Client: A lone tryptophan near the end of the chain marks the site on my target, a cold shock domain-containing protein from an unclassified Streptomyces.

The target sequence is: MPEGRVVSFDSVHGYGFVSRPSGEDAFMHANDILCDRHLITPGVPVQFEETESERGLRAFNVRPLPQEPSAGTAGTTSAAADRRVTSAELLQEFTDAIIFCAPSVTAAQIARLRERLLRVARGHGWVPD

The starting minibinder is: SEEEHIEAAFIEMEYVKLARKEPERSFRSLLKEMVDALEEKGYDPVDPIAYFSLAVLIWRASQ

The two are predicted to dock like this:
Amino acid sequence: MPEGRVVSFDSVHGYGFVSRPSGEDAFMHANDILCDRHLITPGVPVQFEETESERGLRAFNVRPLPQEPSAGTAGTTSAAADRRVTSAELLQEFTDAIIFCAPSVTAAQIARLRERLLRVARGHGWVPD
Amino acid sequence: SEEEHIEAAFIEMEYVKLARKEPERSFRSLLKEMVDALEEKGYDPVDPIAYFSLAVLIWRASQ
Repeated sequence: MPEGRVVSFDSVHGYGFVSRPSGEDAFMHANDILCDRHLITPGVPVQFEETESERGLRAFNVRPLPQEPSAGTAGTTSAAADRRVTSAELLQEFTDAIIFCAPSVTAAQIARLRERLLRVARGHGWVPD
Repeated sequence: SEEEHIEAAFIEMEYVKLARKEPERSFRSLLKEMVDALEEKGYDPVDPIAYFSLAVLIWRASQ
């Protein structure tokens, strides 16, 4: 049974990718996820089945593993804090990159992207604050 | 529009793979290349920016 981690998942549009430790990433559609889709965020360990399609590997029957010590979700908050960026450092790097790399993005869009980034980072415990 | 979003997602994934293969490449440089590729095809880069940023940050934090 293939196992891996969520690379990305767009819950609004219903698609994403899972990675494998030693293999090619696989595309997943929200209809192929067997759990509450809010549990499927980047870094979450998952188990899935694969099939080949014209675009490459497709994952289905995707479900979260009760995984420790995965990135973020199950980490302790005290011992690993100094390996992580603060929320301010994360937002600064992200915002600067967007301003220089994607000038078509509006300030309102940047504000929403920053909020989304923080929500996910805090949910995984990547930032101490 | 579903096909457009799926095509944009595959472009995003190509740049996530590149970020894994070339960890010395800066986040900003890879983000710019991805955005340029998306805009060349007329795709909205906003959602790919969010998901690429998260995927790369997660991978690099785990190394």

How is each mutation judged?

Consultant: Each step is compared with the template, meaning the best design so far. Every structure and every effect on binding here comes from computation, with no experiment behind it.

Client: Is there any binding penalty from Y51W, in the binder's third helix?

Consultant: None is predicted, and no bonus either. Neither the tyrosine version nor the larger tryptophan version can be placed reliably on the target, so there are no contacts to interpret. The start remains the template.

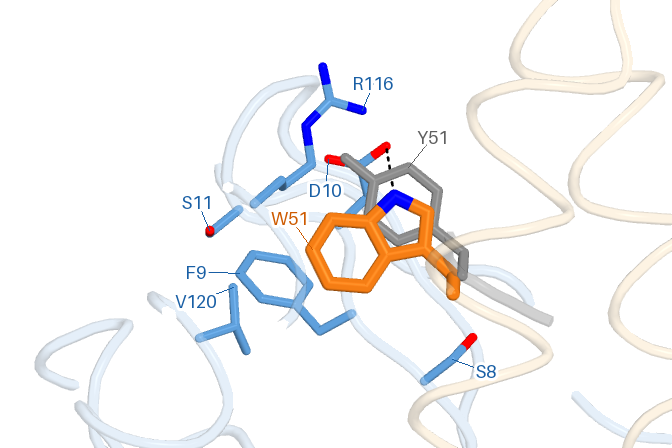
Y51W near target S8, F9, D10 and R116, with the old side chain gray, the new one orange and target residues blue. Each close-up shows one of several predicted models, with close polar atoms joined by dashes; the discussion ignores those that don't recur across predictions.

Client: Is F10N in the first helix, together with I58M in the third, deleterious to binding?

Consultant: No, the pair is predicted to be neutral, and it is left behind. An aromatic ring becomes a small amide and a branched side chain becomes a flexible one, but the binder's placement stays uncertain. That says little about either position.

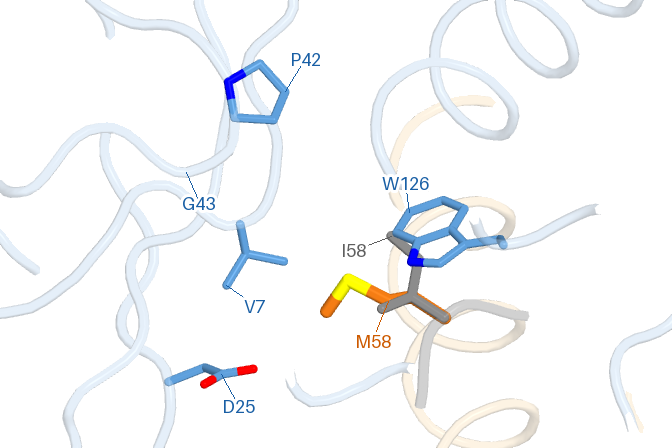
I58M, with target P42, G43 and W126.

Client: Is Y51F likely to be harmful?

Consultant: No, it is likely neutral in the model. With the hydroxyl removed, the ring lies against target S8, F9 and D10. The template has no dependable placement for comparison, and these contacts bring no clear advantage, so tyrosine stays.

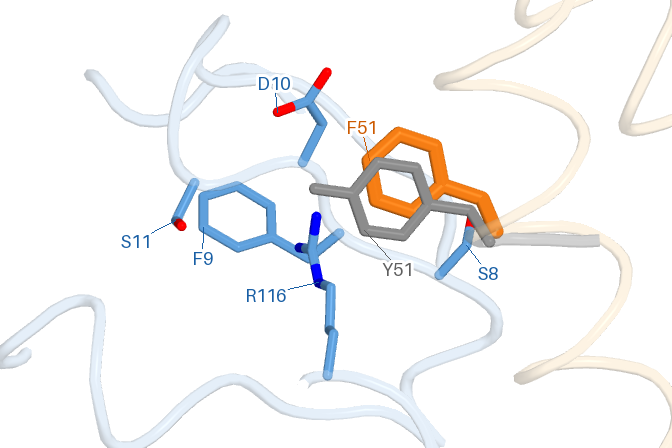
Y51F, with target S8, F9 and D10.

Client: What does M13I, in the first helix, do to the strength of the complex?

Consultant: Nothing notable is predicted. One hydrophobic side chain replaces another, and how the binder sits is unresolved with either. The template is unchanged.

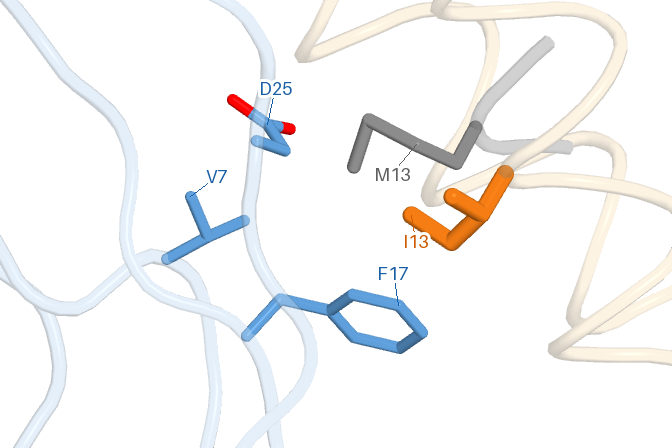
M13I, with target V7, F17 and D25.

Client: Any binding penalty from M13H?

Consultant: None; it's a predicted bonus, and this becomes the template. The binder now takes a defined position, with its H13 resting against target V7, F17 and D25 and hydrogen bonding to that aspartate. Histidine offers a flat ring to the nonpolar residues and a polar nitrogen to the acid. Methionine and isoleucine lack that combination, which plausibly explains the difference.

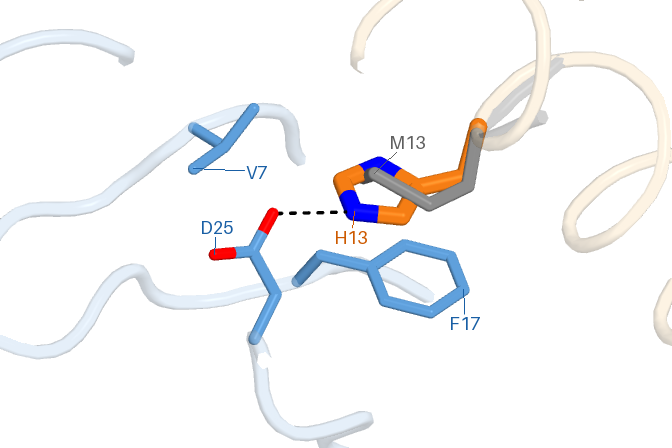
M13H, with target V7, F17 and D25.

Client: Is Y51N deleterious to binding of the target?

Consultant: No, it is computed to be advantageous, and it carries forward. In this template the tyrosine leans on target F9 and D10 and hydrogen bonds to target D10 and R116. Asparagine keeps those bonds while giving up the F9 contact. Elsewhere, binder E2 gains a hydrogen bond to target H29, binder E3 a salt bridge to target R55, and binder D47 a contact with the target's own H13, while contacts with target A97 and L90 drop away.

A compact polar group may let the binder settle better. Tryptophan and phenylalanine appear here only without M13H, though, so they are not a direct comparison.

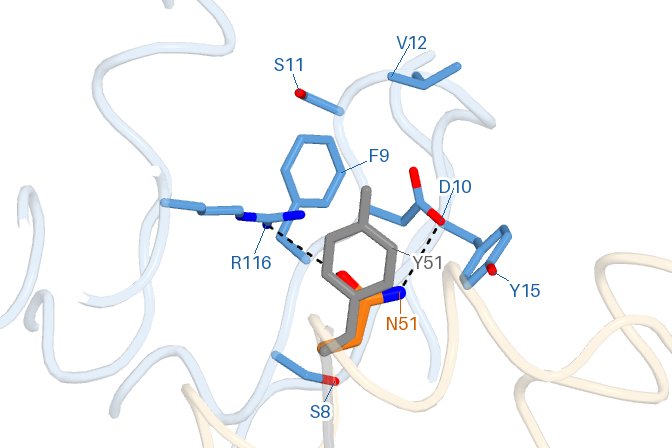
Y51N, with target F9, D10 and R116.

Client: Is I6A in the first helix, combined with A55P in the third, likely to be harmful?

Consultant: Yes, the predicted harm is large, and neither is kept. Binder I6 lies against target F27 and R55, whereas alanine makes no lasting contact. Binder A55 touches target V7 and S8, and proline retains only V7. The polar links from binder E2 and E3 also disappear. Lost hydrophobic packing could be responsible, as could proline's disruption of helical hydrogen bonding, but this step cannot separate them.

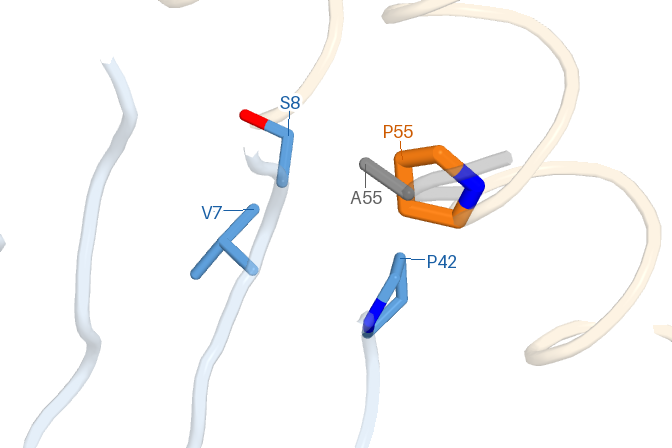
A55P, with target V7, S8 and P42.

Client: What does S62N, at the end of the third helix, do to the complex?

Consultant: Nothing notable to its modelled strength. Serine has no consistent partner on the target, and asparagine only grazes target R83. The position seems too peripheral for this swap to matter, and the template keeps serine.

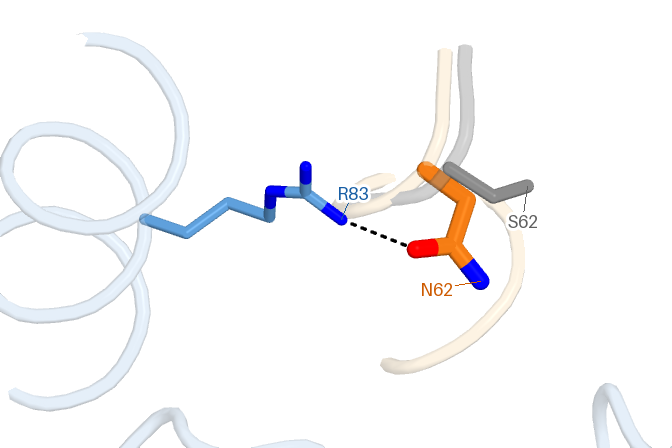
S62N, with target R83.

Client: Any binding penalty from A55Y?

Consultant: Yes, a penalty is predicted, so alanine stays. Tyrosine keeps the contact with target V7 but loses S8. Binder N51 also lets go of target D10, and binder D47 leaves target H13. New contacts, including a salt bridge from binder R28 to target E93, do not compensate. The bulky ring probably pushes the helix away from this target strand. Proline also loses S8, which fits a snug spot suited to alanine.

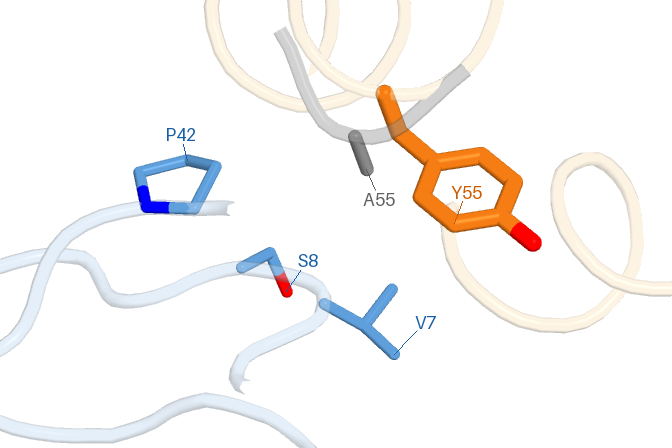
A55Y, with target V7, S8 and P42.

Client: Is D47E, early in the third helix, deleterious to binding?

Consultant: No, it is predicted to be advantageous and joins the template. The aspartate touches target H13 and sits near target D10, another negative charge. Glutamate still has both neighbors, but it also reaches target V12 and forms a salt bridge with target R116. The extra methylene seems to bring the charge within range of a partner. The gain comes despite some losses, including binder N51's hydrogen bond to the same arginine.

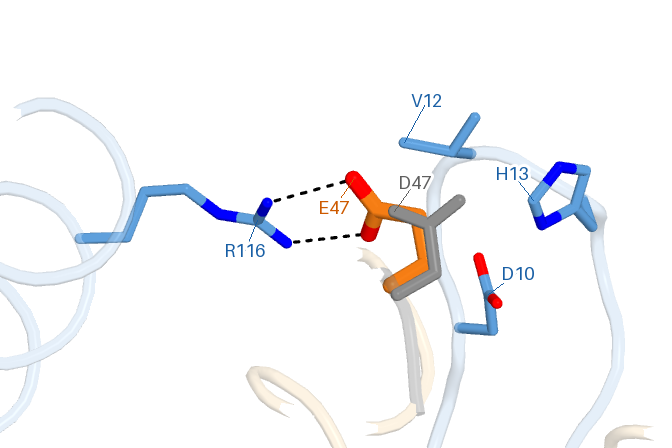
D47E, with target D10, V12, H13 and R116.

Client: Is H5Q, in the first helix, likely to be harmful?

Consultant: No, the expected effect is neutral, and histidine stays. Both side chains hydrogen bond to target H13 and lie against target H13 and Y15. Glutamine's amide can apparently stand in for the ring here.

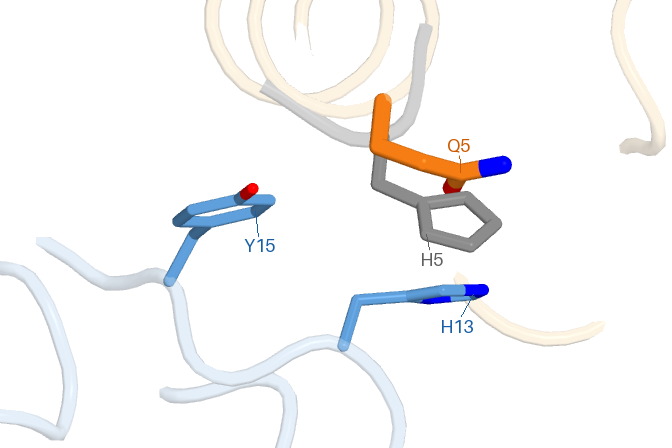
H5Q, with target H13 and Y15.

Client: What does the binder mutation H13R do to the strength of the complex?

Consultant: It greatly weakens it in the prediction, so the template keeps histidine. Arginine still touches target F17 and forms a salt bridge with target D25, but it loses target V7. Meanwhile binder R20 loses its own salt bridge to that aspartate, so one ion pair merely replaces another. My inference is that a long, charged chain fits this partly nonpolar patch much less well than a compact polar ring.

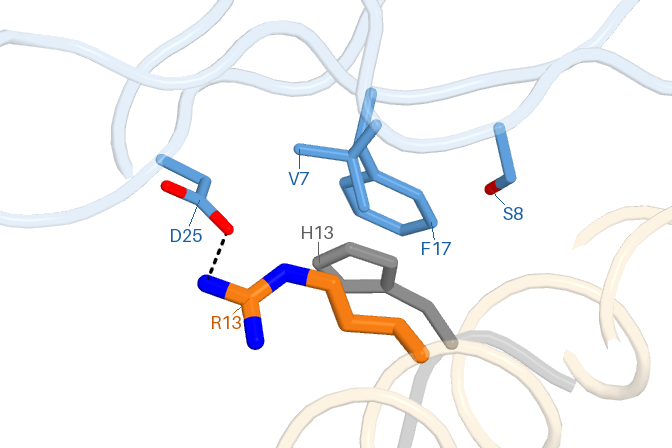
Binder H13R, with target V7, S8, F17 and D25.

Client: Any binding penalty from I58L?

Consultant: None is computed, nor any bonus, and it is not adopted. Isoleucine sits against target P42, H124 and W126, the lone tryptophan. Leucine, the same size but differently branched, keeps P42 and W126. The contact with target H124 therefore looks dispensable.

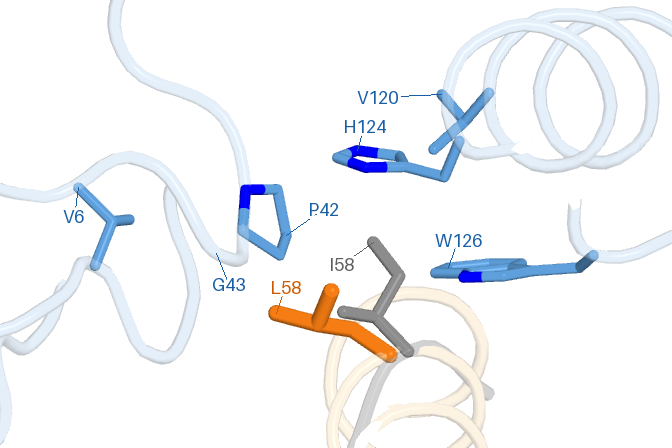
I58L, with target P42, H124 and W126.

Client: Is R20I in the first helix, together with A50L in the third, deleterious?

Consultant: No, the pair is predicted to be advantageous, and both enter the template. Binder R20 touches target V7 and pairs with target D25, while isoleucine gives up the salt bridge and only brushes V7. Binder A50 scarcely reaches target L113, R116 and L117, while leucine nestles against them. Neighboring binder I49 also picks up target F94, which binder F27 releases.

Filling that largely hydrophobic space on the target helix is an appealing explanation. The mutations come together, however, so neither can take the credit alone.

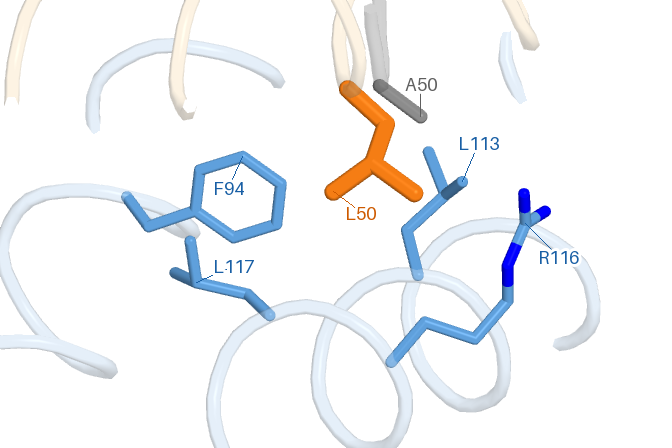
A50L, with target F94, L113, R116 and L117.

Client: Is I58A likely to be harmful to binding?

Consultant: No, it is likely beneficial according to the model, and it carries forward. Alanine still touches target P42 and W126. It loses target H124, but so does the neutral leucine, so that loss alone does not explain the gain. A smaller side chain may let the helix sit closer, since binder L54 now reaches target P42 and binder L57 reaches target L117. Farther away, binder R28 shifts onto target F100, and the salt bridges to target R55 and E93 are lost.

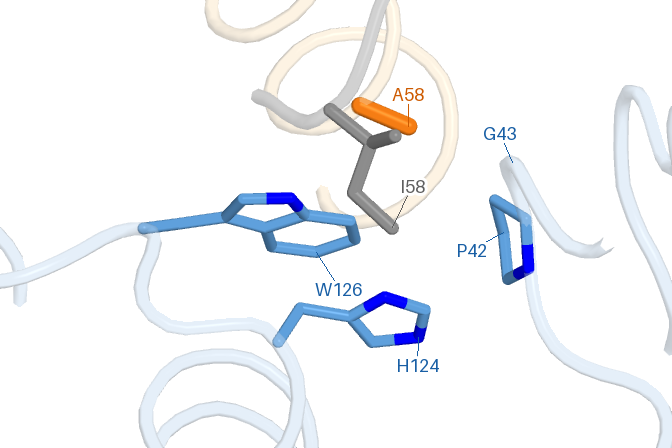
I58A, with target P42, H124 and W126.

Client: What does R28A, in the second helix, do to the strength of the complex?

Consultant: Nothing notable is expected, so arginine remains. Its contact with target F100 gives way to one between alanine and target A97. Binder L31 moves from target C101 to I98, and binder F27 regains target F94. This face appears able to repack without much cost.

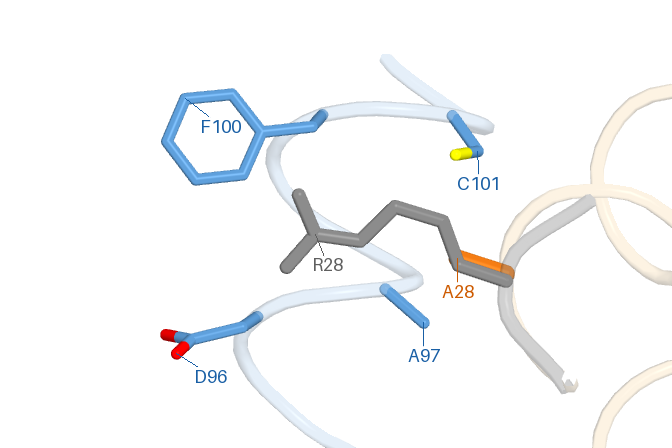
R28A, with target A97, F100 and C101.

Client: Any binding penalty from H5G?

Consultant: Neither a penalty nor a bonus is predicted, and the template stays as it is. Glycine loses the hydrogen bond and packing with target H13 and only skims target Y15. Binder A9 now meets that tyrosine, which may partly compensate. Taken with the glutamine result, this suggests that the hydrogen bond from binder position 5 adds little.

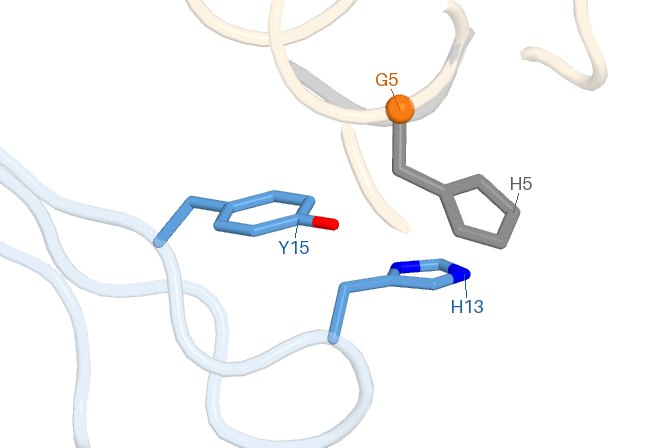
H5G, with target H13 and Y15.

Client: Is V46F, at the start of the third helix, deleterious to binding?

Consultant: Yes, it is predicted to be deleterious, and valine stays. Valine fits against the nonpolar target residues V105 and L113. Phenylalanine keeps L113 but leaves V105 for the more polar target Q109 and R112, and binder L50 loses its contact with target L113. The ring is probably too large for the spot and disturbs the packing a turn along the helix.

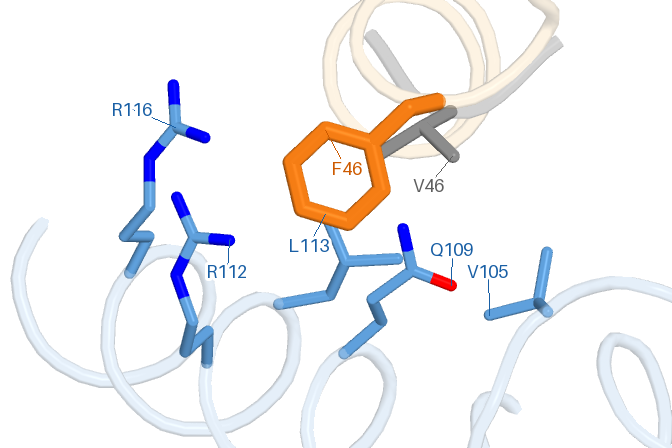
V46F, with target V105, Q109, R112 and L113.

Client: Is L54G, in the middle of that helix, likely to be harmful?

Consultant: Yes, the model points to harm, so leucine is retained. It covers target P42, L117 and V120, whereas glycine makes only glancing contact with target P42, L117 and W126. Binder L50, L57 and A61 lose packing as well. Removing the side chain likely leaves a hydrophobic gap, and glycine's flexibility may also loosen the helix.

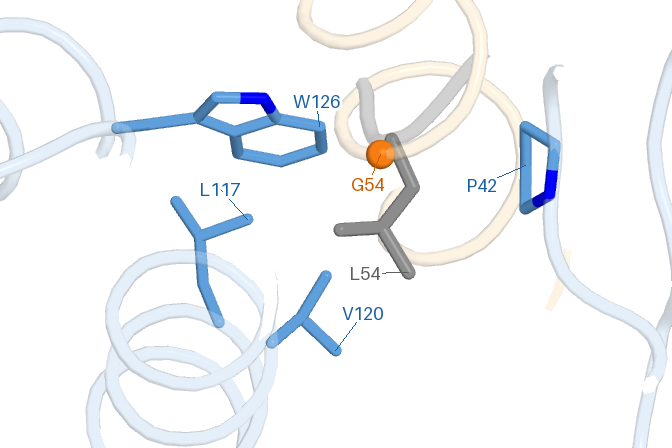
L54G, with target P42, L117, V120 and W126.

Client: Which design ranks best overall?

Consultant: The one carrying M13H, R20I, D47E, A50L, Y51N and I58A. It is predicted to bind far better than the start, and its interface is modelled with confidence.

Its sequence is: SEEEHIEAAFIEHEYVKLAIKEPERSFRSLLKEMVDALEEKGYDPVEPILNFSLAVLAWRASQ

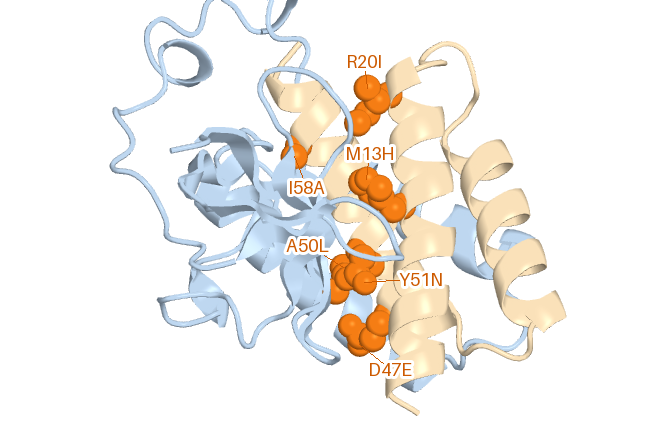
The whole final complex, with the target pale blue, the binder pale orange and the side chains that differ from the start as orange spheres.

Client: So what does this target want from a binder?

Consultant: On the first helix, the predictions favor a compact, hydrogen-bonding ring at position 13, where histidine meets target V7, F17 and D25. Hydrophobic binder I6 and F10 cover the aromatic surface around target F27, though no step isolates their contributions.

On the third helix, they favor medium-sized aliphatic side chains, with binder V46, L50 and L54 along the target helix bearing L113, L117 and V120. Alanine is preferred at binder positions 55 and 58, close to target S8 and W126 respectively. At the polar edge, they favor glutamate at binder position 47 to reach target R116, and asparagine at 51 to hydrogen bond to target D10. The second helix adds packing around target A97 and C101, and binder positions 5, 28 and 62 tolerate the replacements tried.

The predictions argue against aromatic bulk at binder positions 46 and 55, glycine at 54, arginine at 13, and trimming position 6 while putting proline at 55. They favor side chains sized to the available space, and a new salt bridge is no guarantee of a gain when it comes at the cost of that fit.